Side-chain edits in a nanobody designed against prefoldin subunit 1

The target was prefoldin subunit 1 from jawed vertebrates.

Target sequence: MRMRSFFGLVKMAAPVDLELKKAFSELQAKVIETQQKVKLADIQIDQLNRTKKHAHLTDTEIMTLAEETRMYEGIGRMFILHPKEVIHNQLLEKQKIAEDKIKELEQRKSYLERSVKEAEDNIREMLMARRAQ

Starting nanobody, numbered sequentially along the chain: QVQLVESGGGLVQPGGSLRLSCAASGFTAGILLMGWYRQAPGKQRELVARFYVGGGTDYADSVKGRFTISGDNAKNTVYLQMNSLKPEDTAVYYCNALSFINPDSDELEDYWGQGTQVTVSS

All structures and changes in binding described here were computed rather than measured.

Round 1. When Y52R+F100Y was put into the binder, predicted affinity fell below that of the starting design, which was retained. Y52 in CDR2 had rested against the target's E120 and R124, and F100 in CDR3 against its K21 and F24. The variant could not be placed reliably on the target. An arginine near R124 might have been repelled, or the added hydroxyl poorly accommodated near F24, but the two effects could not be separated.

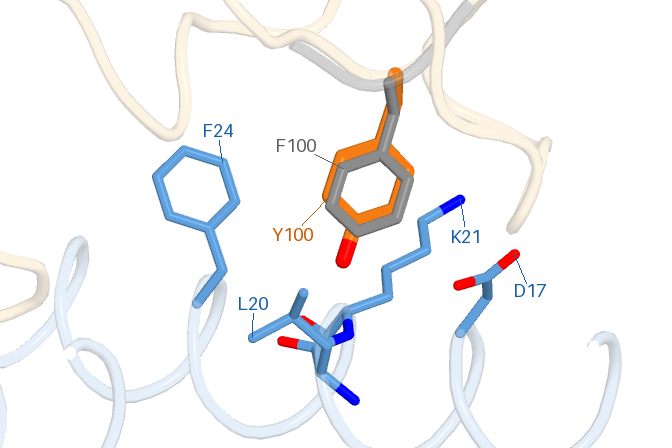
F100Y overlaid on the earlier pose near target D17, L20, K21 and F24, with the old side chain gray, the new one orange and target residues blue. Each close-up shows one of several predicted models, with close polar atoms joined by dashes; the description keeps to bonds found in a majority of the models.

Round 2. Y52G left the modelled binder about as sticky as the starting design and was not adopted. Glycine only grazed the target's E120 and R124. The binder's G56 gained a backbone hydrogen bond to R124, while its G55 lost one to E120 and its L32 lost contact with target I123. The ring seemed dispensable at this stage, perhaps because the loop found other contacts.

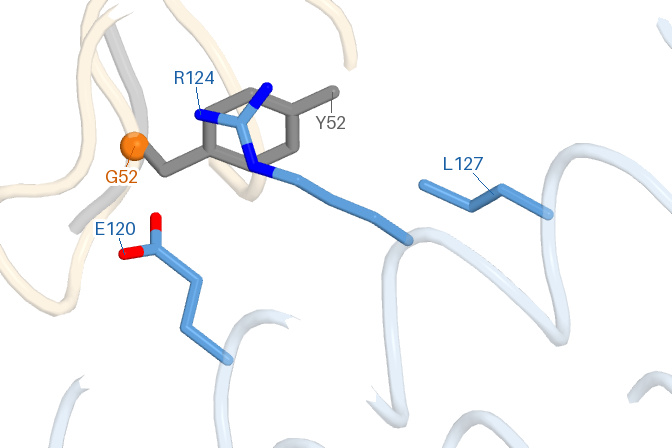
Y52G with target E120, R124 and L127.

Round 3. L108K made the binder a poorer predicted partner than the starting design and was dropped. The CDR3 leucine had lain against the target's L20, whereas the lysine variant had no dependable binding arrangement. A charge was probably ill suited to this hydrophobic contact, particularly with the target's K21 nearby.

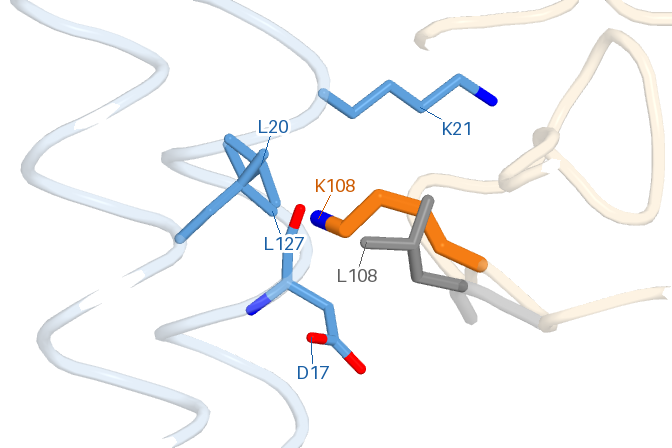
L108K overlaid on the earlier pose near target D17, L20, K21 and L127.

Round 4. For G55T+G56L+D58S, the prediction was essentially unchanged binding, and the starting design stayed. In CDR2, both glycines had made backbone hydrogen bonds to the target's E120, and D58 had formed a salt bridge with its R124. The variant bound in a different pose: L56 met target V31, T34, Q35 and V116, T55 brushed Q35, and S58 had no lasting partner. New nonpolar contacts may have offset the lost polar ones.

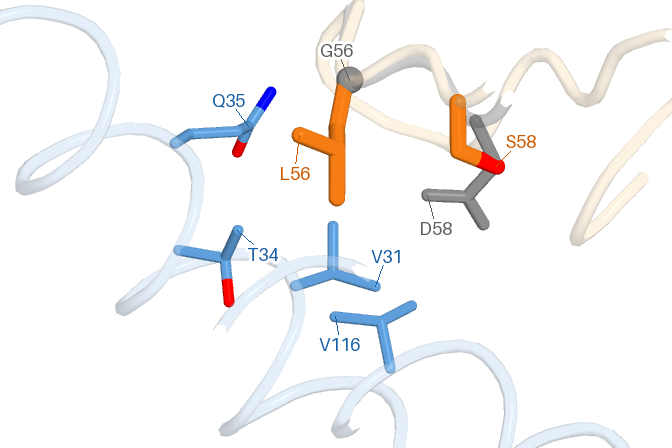
G56L and D58S with target V31, T34, Q35 and V116, the old binder overlaid on the new pose.

Round 5. The binder with G54H+D58Q was expected to bind less avidly than the starting design and was set aside. The edits replaced a CDR2 glycine whose backbone bonded to the target's E120 and removed the charge paired with its R124. No clear pose emerged. Since round 4 had lost D58 without a net penalty, crowding by histidine was a plausible cause, though it was not tested alone.

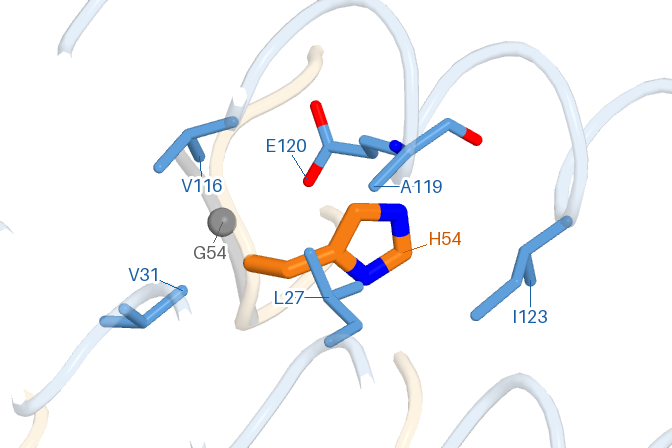
G54H overlaid on the earlier pose near target L27, V31, V116, A119, E120 and I123.

Round 6. Carrying A29G+G56D, the modelled complex appeared more stable, and this became the best design so far. In CDR2, D56 exchanged glycine's backbone bond to target E120 for salt bridges with K117 and R124, despite the nearby negative charge of target D121. In CDR1, G29 lightly touched the target's K21 and F24, where alanine had made no steady contact. The pose shifted, bringing binder L32 against target L20, and binder L33 and Y52 against target L127. The binder's G54 and G55 lost their bonds to E120, and its L32 left I123. Charge pairing offered a likely explanation, but neither edit was isolated.

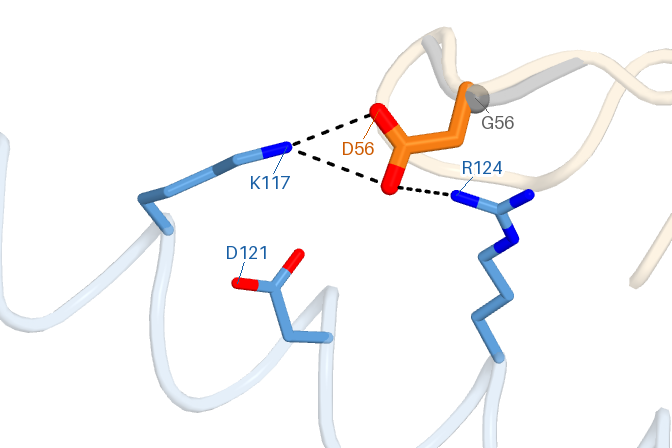
G56D with target K117, D121 and R124, the old binder overlaid on the new pose.

Round 7. With F100I in the binder, predicted affinity fell sharply from that of the best design so far, and phenylalanine was kept. Its ring had covered the target's L20, K21 and F24, and without it the binder could not be positioned with confidence. Hydrophobicity alone seemed insufficient here: a shorter, branched side chain probably could not replace a flat ring spanning that helical face.

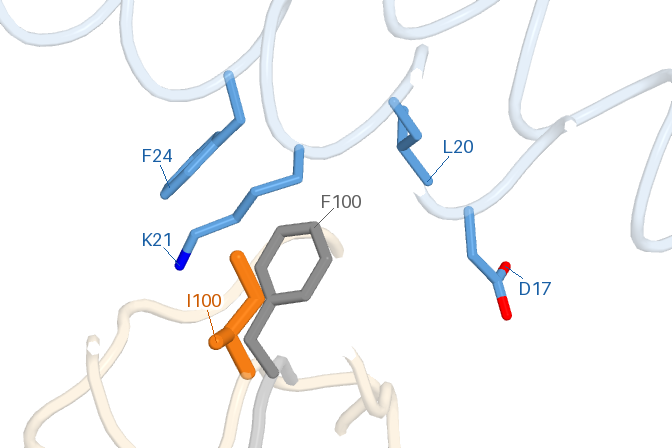
F100I overlaid on the earlier pose near target D17, L20, K21 and F24.

Round 8. L33W rendered the modelled binder less sticky than the best design so far and was discarded. The CDR1 tryptophan preserved leucine's contact with target L127 and also reached R131. The binder's L98 gained contact with R131 too, and its R50 was no longer close to that like charge. These apparently favorable changes did not explain the decline.

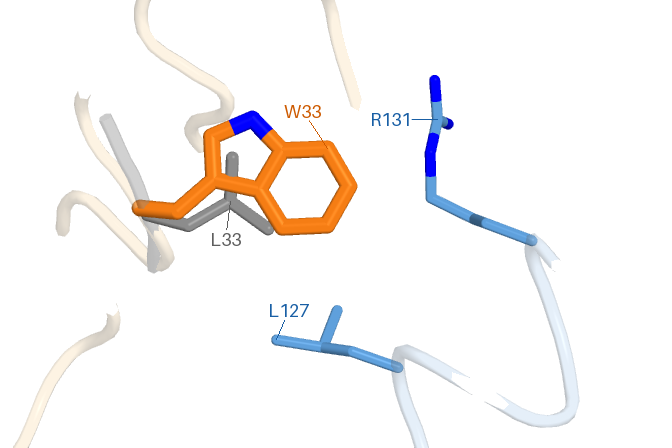
L33W with target L127 and R131.

Round 9. V53I+E107S+E109Y made the binder a superior predicted partner, and all three edits were carried forward. In CDR2, valine had contacted only the target's L27, whereas isoleucine reached F24, L27 and I123, bridging two helical segments. In CDR3, neither glutamate had held a steady contact; S107 now skimmed target A14, P15 and V16, and Y109 remained unengaged. Binder D106 lost contact with target K21. Better filling of a hydrophobic patch was the most visible explanation, although removing two negative charges could also have mattered.

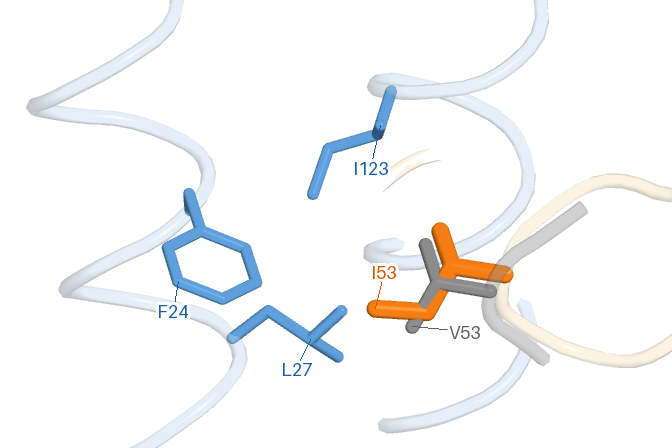
V53I with target F24, L27 and I123.

Round 10. For D56R, the prediction was much weaker binding than in the best design so far, and aspartate stayed. Arginine formed a salt bridge with the target's D121 and a backbone hydrogen bond to E120, but faced like charges at K117 and R124, the former partners of D56. The pose shifted. Binder D58 regained its salt bridge with R124, but L32 lost target L20, and L33 and Y52 lost target L127. In this setting, the charge reversal and lost hydrophobic contacts together probably outweighed the gains.

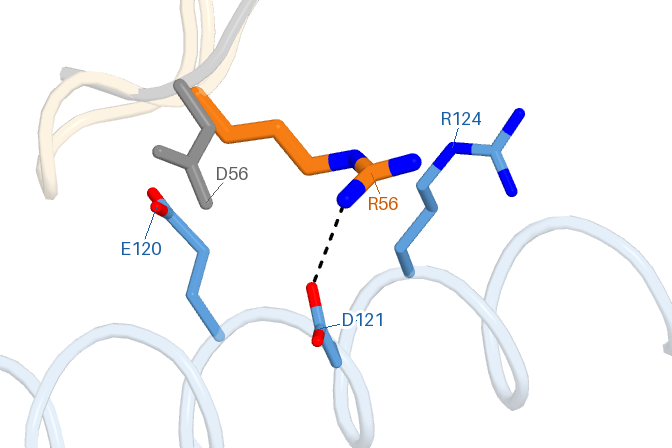
D56R with target E120, D121 and R124, the old binder overlaid on the new pose.

Round 11. The binder with L33E was expected to bind more avidly and became the best design so far. Position 33 gave up its contact with target L127 for a salt bridge with R131. As the pose shifted, binder Y52 gained a hydrogen bond to R131, and L108 gained a backbone bond to target D17 and contact with R130. Binder D110 lost its salt bridge with R131, D106 its backbone bond to D17, and Y52 its contact with target M128. Set beside L33W, this suggested that R131 was better met by an opposite charge than by bulk.

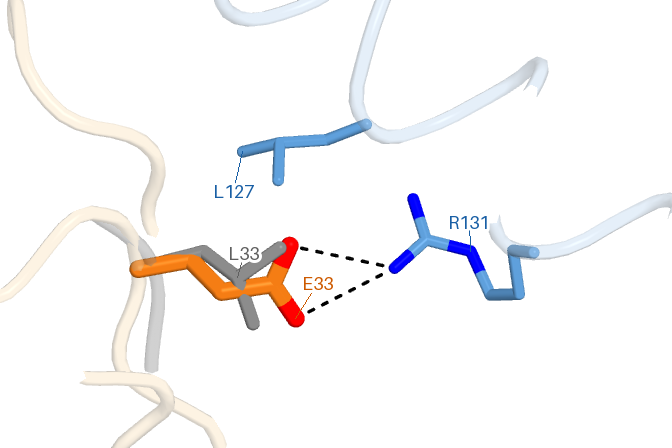
L33E with target L127 and R131.

Round 12. Carrying Y109L, the modelled complex appeared about as stable as that of the best design so far, and tyrosine was retained. Neither side chain at this CDR3 position engaged the target consistently. The tyrosine ring itself was therefore unlikely to have driven the gain in round 9.

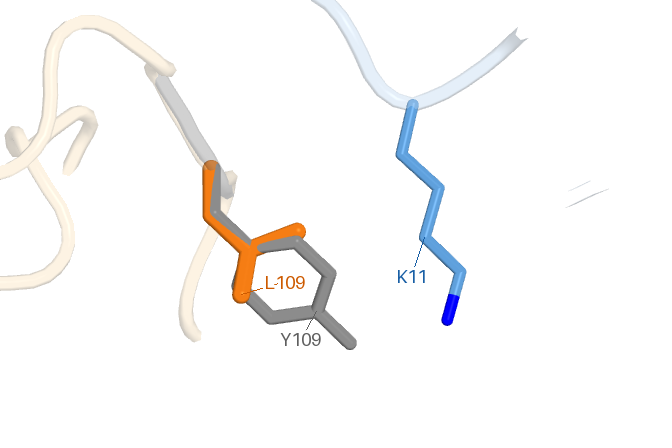
Y109L with target K11.

Round 13. When L98H+S105G+S107N was introduced into CDR3, predicted affinity dropped steeply, and the best design so far stood. L98 had lightly touched the target's L127 and R130, S107 had grazed its A13 and D17, and the backbone of S105 had bonded to its K21. The variant had no trustworthy pose. A polar histidine near L127 or a more flexible glycine might have unsettled the loop, but no single edit could be blamed.

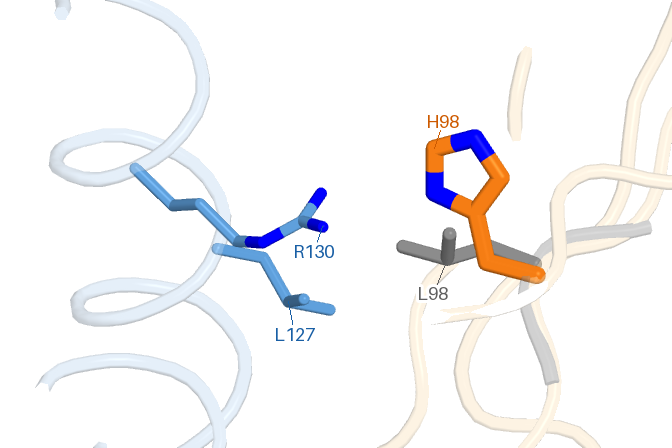
L98H overlaid on the earlier pose near target L127 and R130.

Round 14. L32V+Y52D rendered the modelled binder far less sticky than the best design so far and was rejected. In CDR1, L32 had spanned target L20, F24 and L127, while valine reached only F24. In CDR2, D52 gained a salt bridge with target R124 but lacked tyrosine's contact with L127 and hydrogen bond to R131. Both edits thus uncovered L127, probably at a cost the new charge pair could not repay. Y52G had been tolerated, but before the tyrosine acquired those contacts.

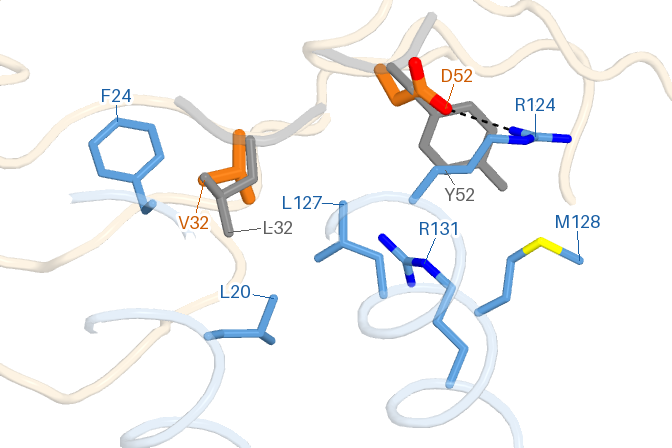
Y52D and L32V with target L20, F24, R124, L127, M128 and R131.

Round 15. L32W+D106W made the binder a markedly inferior predicted partner, leaving the best design so far in place. L32 had fitted among target L20, F24 and L127, and D106 in CDR3 had leaned on target L18. With two tryptophans, the binding arrangement became uncertain. Overfilling the space at position 32 was plausible, although position 106 could also have been responsible.

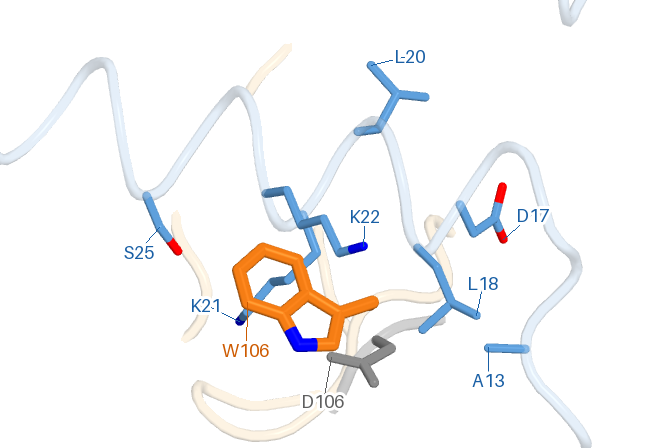
D106W overlaid on the earlier pose near target D17, L18, L20, K21 and K22.

Round 16. For G29F+D56S, the prediction was a large loss of binding against the best design so far, and neither edit was kept. F29 did not sustain even glycine's light contact with target K21 and F24. S56 lacked the salt bridges to target K117 and R124 and instead hydrogen-bonded to E61. In the shifted pose, binder I53 lost target L27, F100 lost F24, and L108 no longer rested on D17. This loss of packing probably mattered, whichever edit caused it.

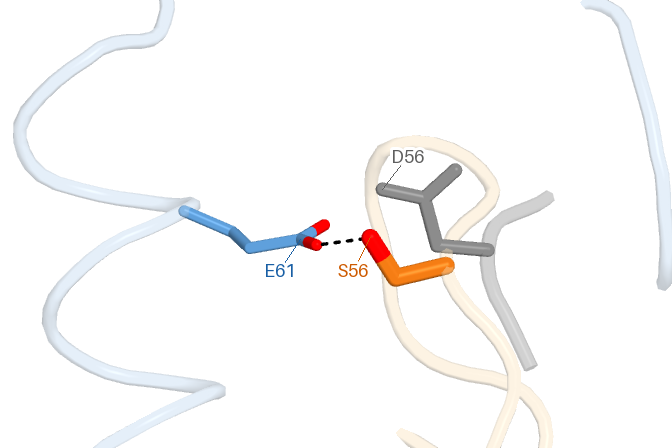
D56S with target E61, the old binder overlaid on the new pose.

Round 17. The binder with D56R+N102S was expected to bind about as avidly as the best design so far and did not replace it. R56 traded the salt bridges to target K117 and R124 for one to D121, lying against R124 and near the like charge of K117. In CDR3, serine brushed target K21 much as asparagine had. Unlike in round 10, the pose held. E33, acquired in between, may have steadied it, though an effect of N102S could not be excluded.

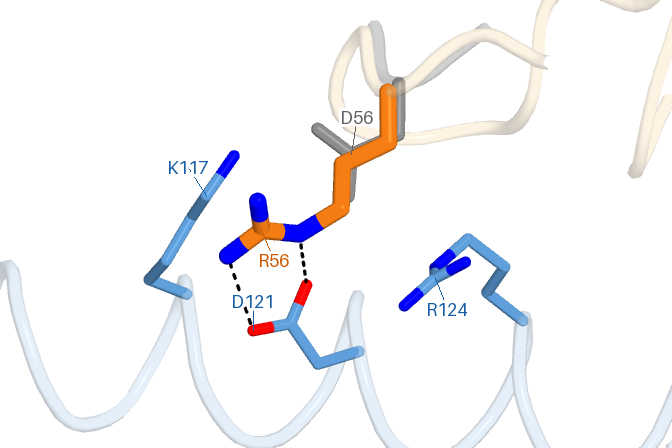
D56R with target K117, D121 and R124.

The best design overall was that of round 11, carrying A29G+L33E+V53I+G56D+E107S+E109Y. It was predicted to bind far better than the starting design, with moderate confidence in the modelled interface.

Final sequence: QVQLVESGGGLVQPGGSLRLSCAASGFTGGILEMGWYRQAPGKQRELVARFYIGGDTDYADSVKGRFTISGDNAKNTVYLQMNSLKPEDTAVYYCNALSFINPDSDSLYDYWGQGTQVTVSS

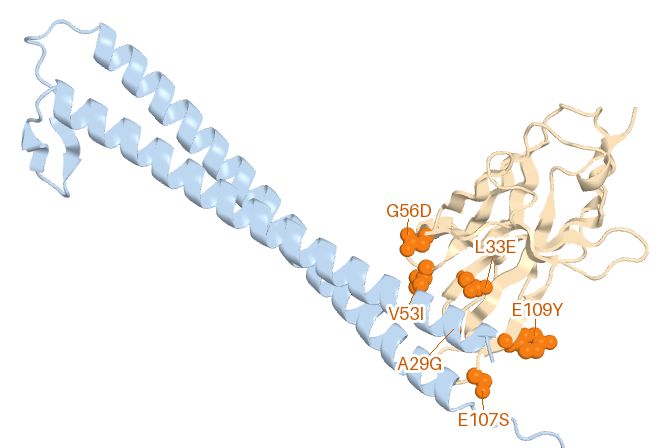
The final complex, with the target pale blue, the binder pale orange and side chains that differ from the start as orange spheres.

The predictions favored a binder that covered the target's hydrophobic helical surface of L20, F24, L27, I123 and L127 with well-fitted side chains: leucine at binder positions 32 and 108, isoleucine at 53 and phenylalanine at 100. Around that surface they favored acidic residues facing the target's basic ones, with E33 opposite R131 and D56 opposite K117 and R124, although arginine at 56 was tolerated in one setting. Y52 added contact with target L127 and a hydrogen bond to R131, the backbone at 103 and 105 held target K21, and position 109 accepted tyrosine or leucine. The clearest things to avoid were a branched replacement for the ring at 100, a positive charge at 108 and added bulk at 33. Resizing L32 also fared badly, though only in combination with other edits, and new salt bridges did not appear to compensate for uncovering the hydrophobic surface.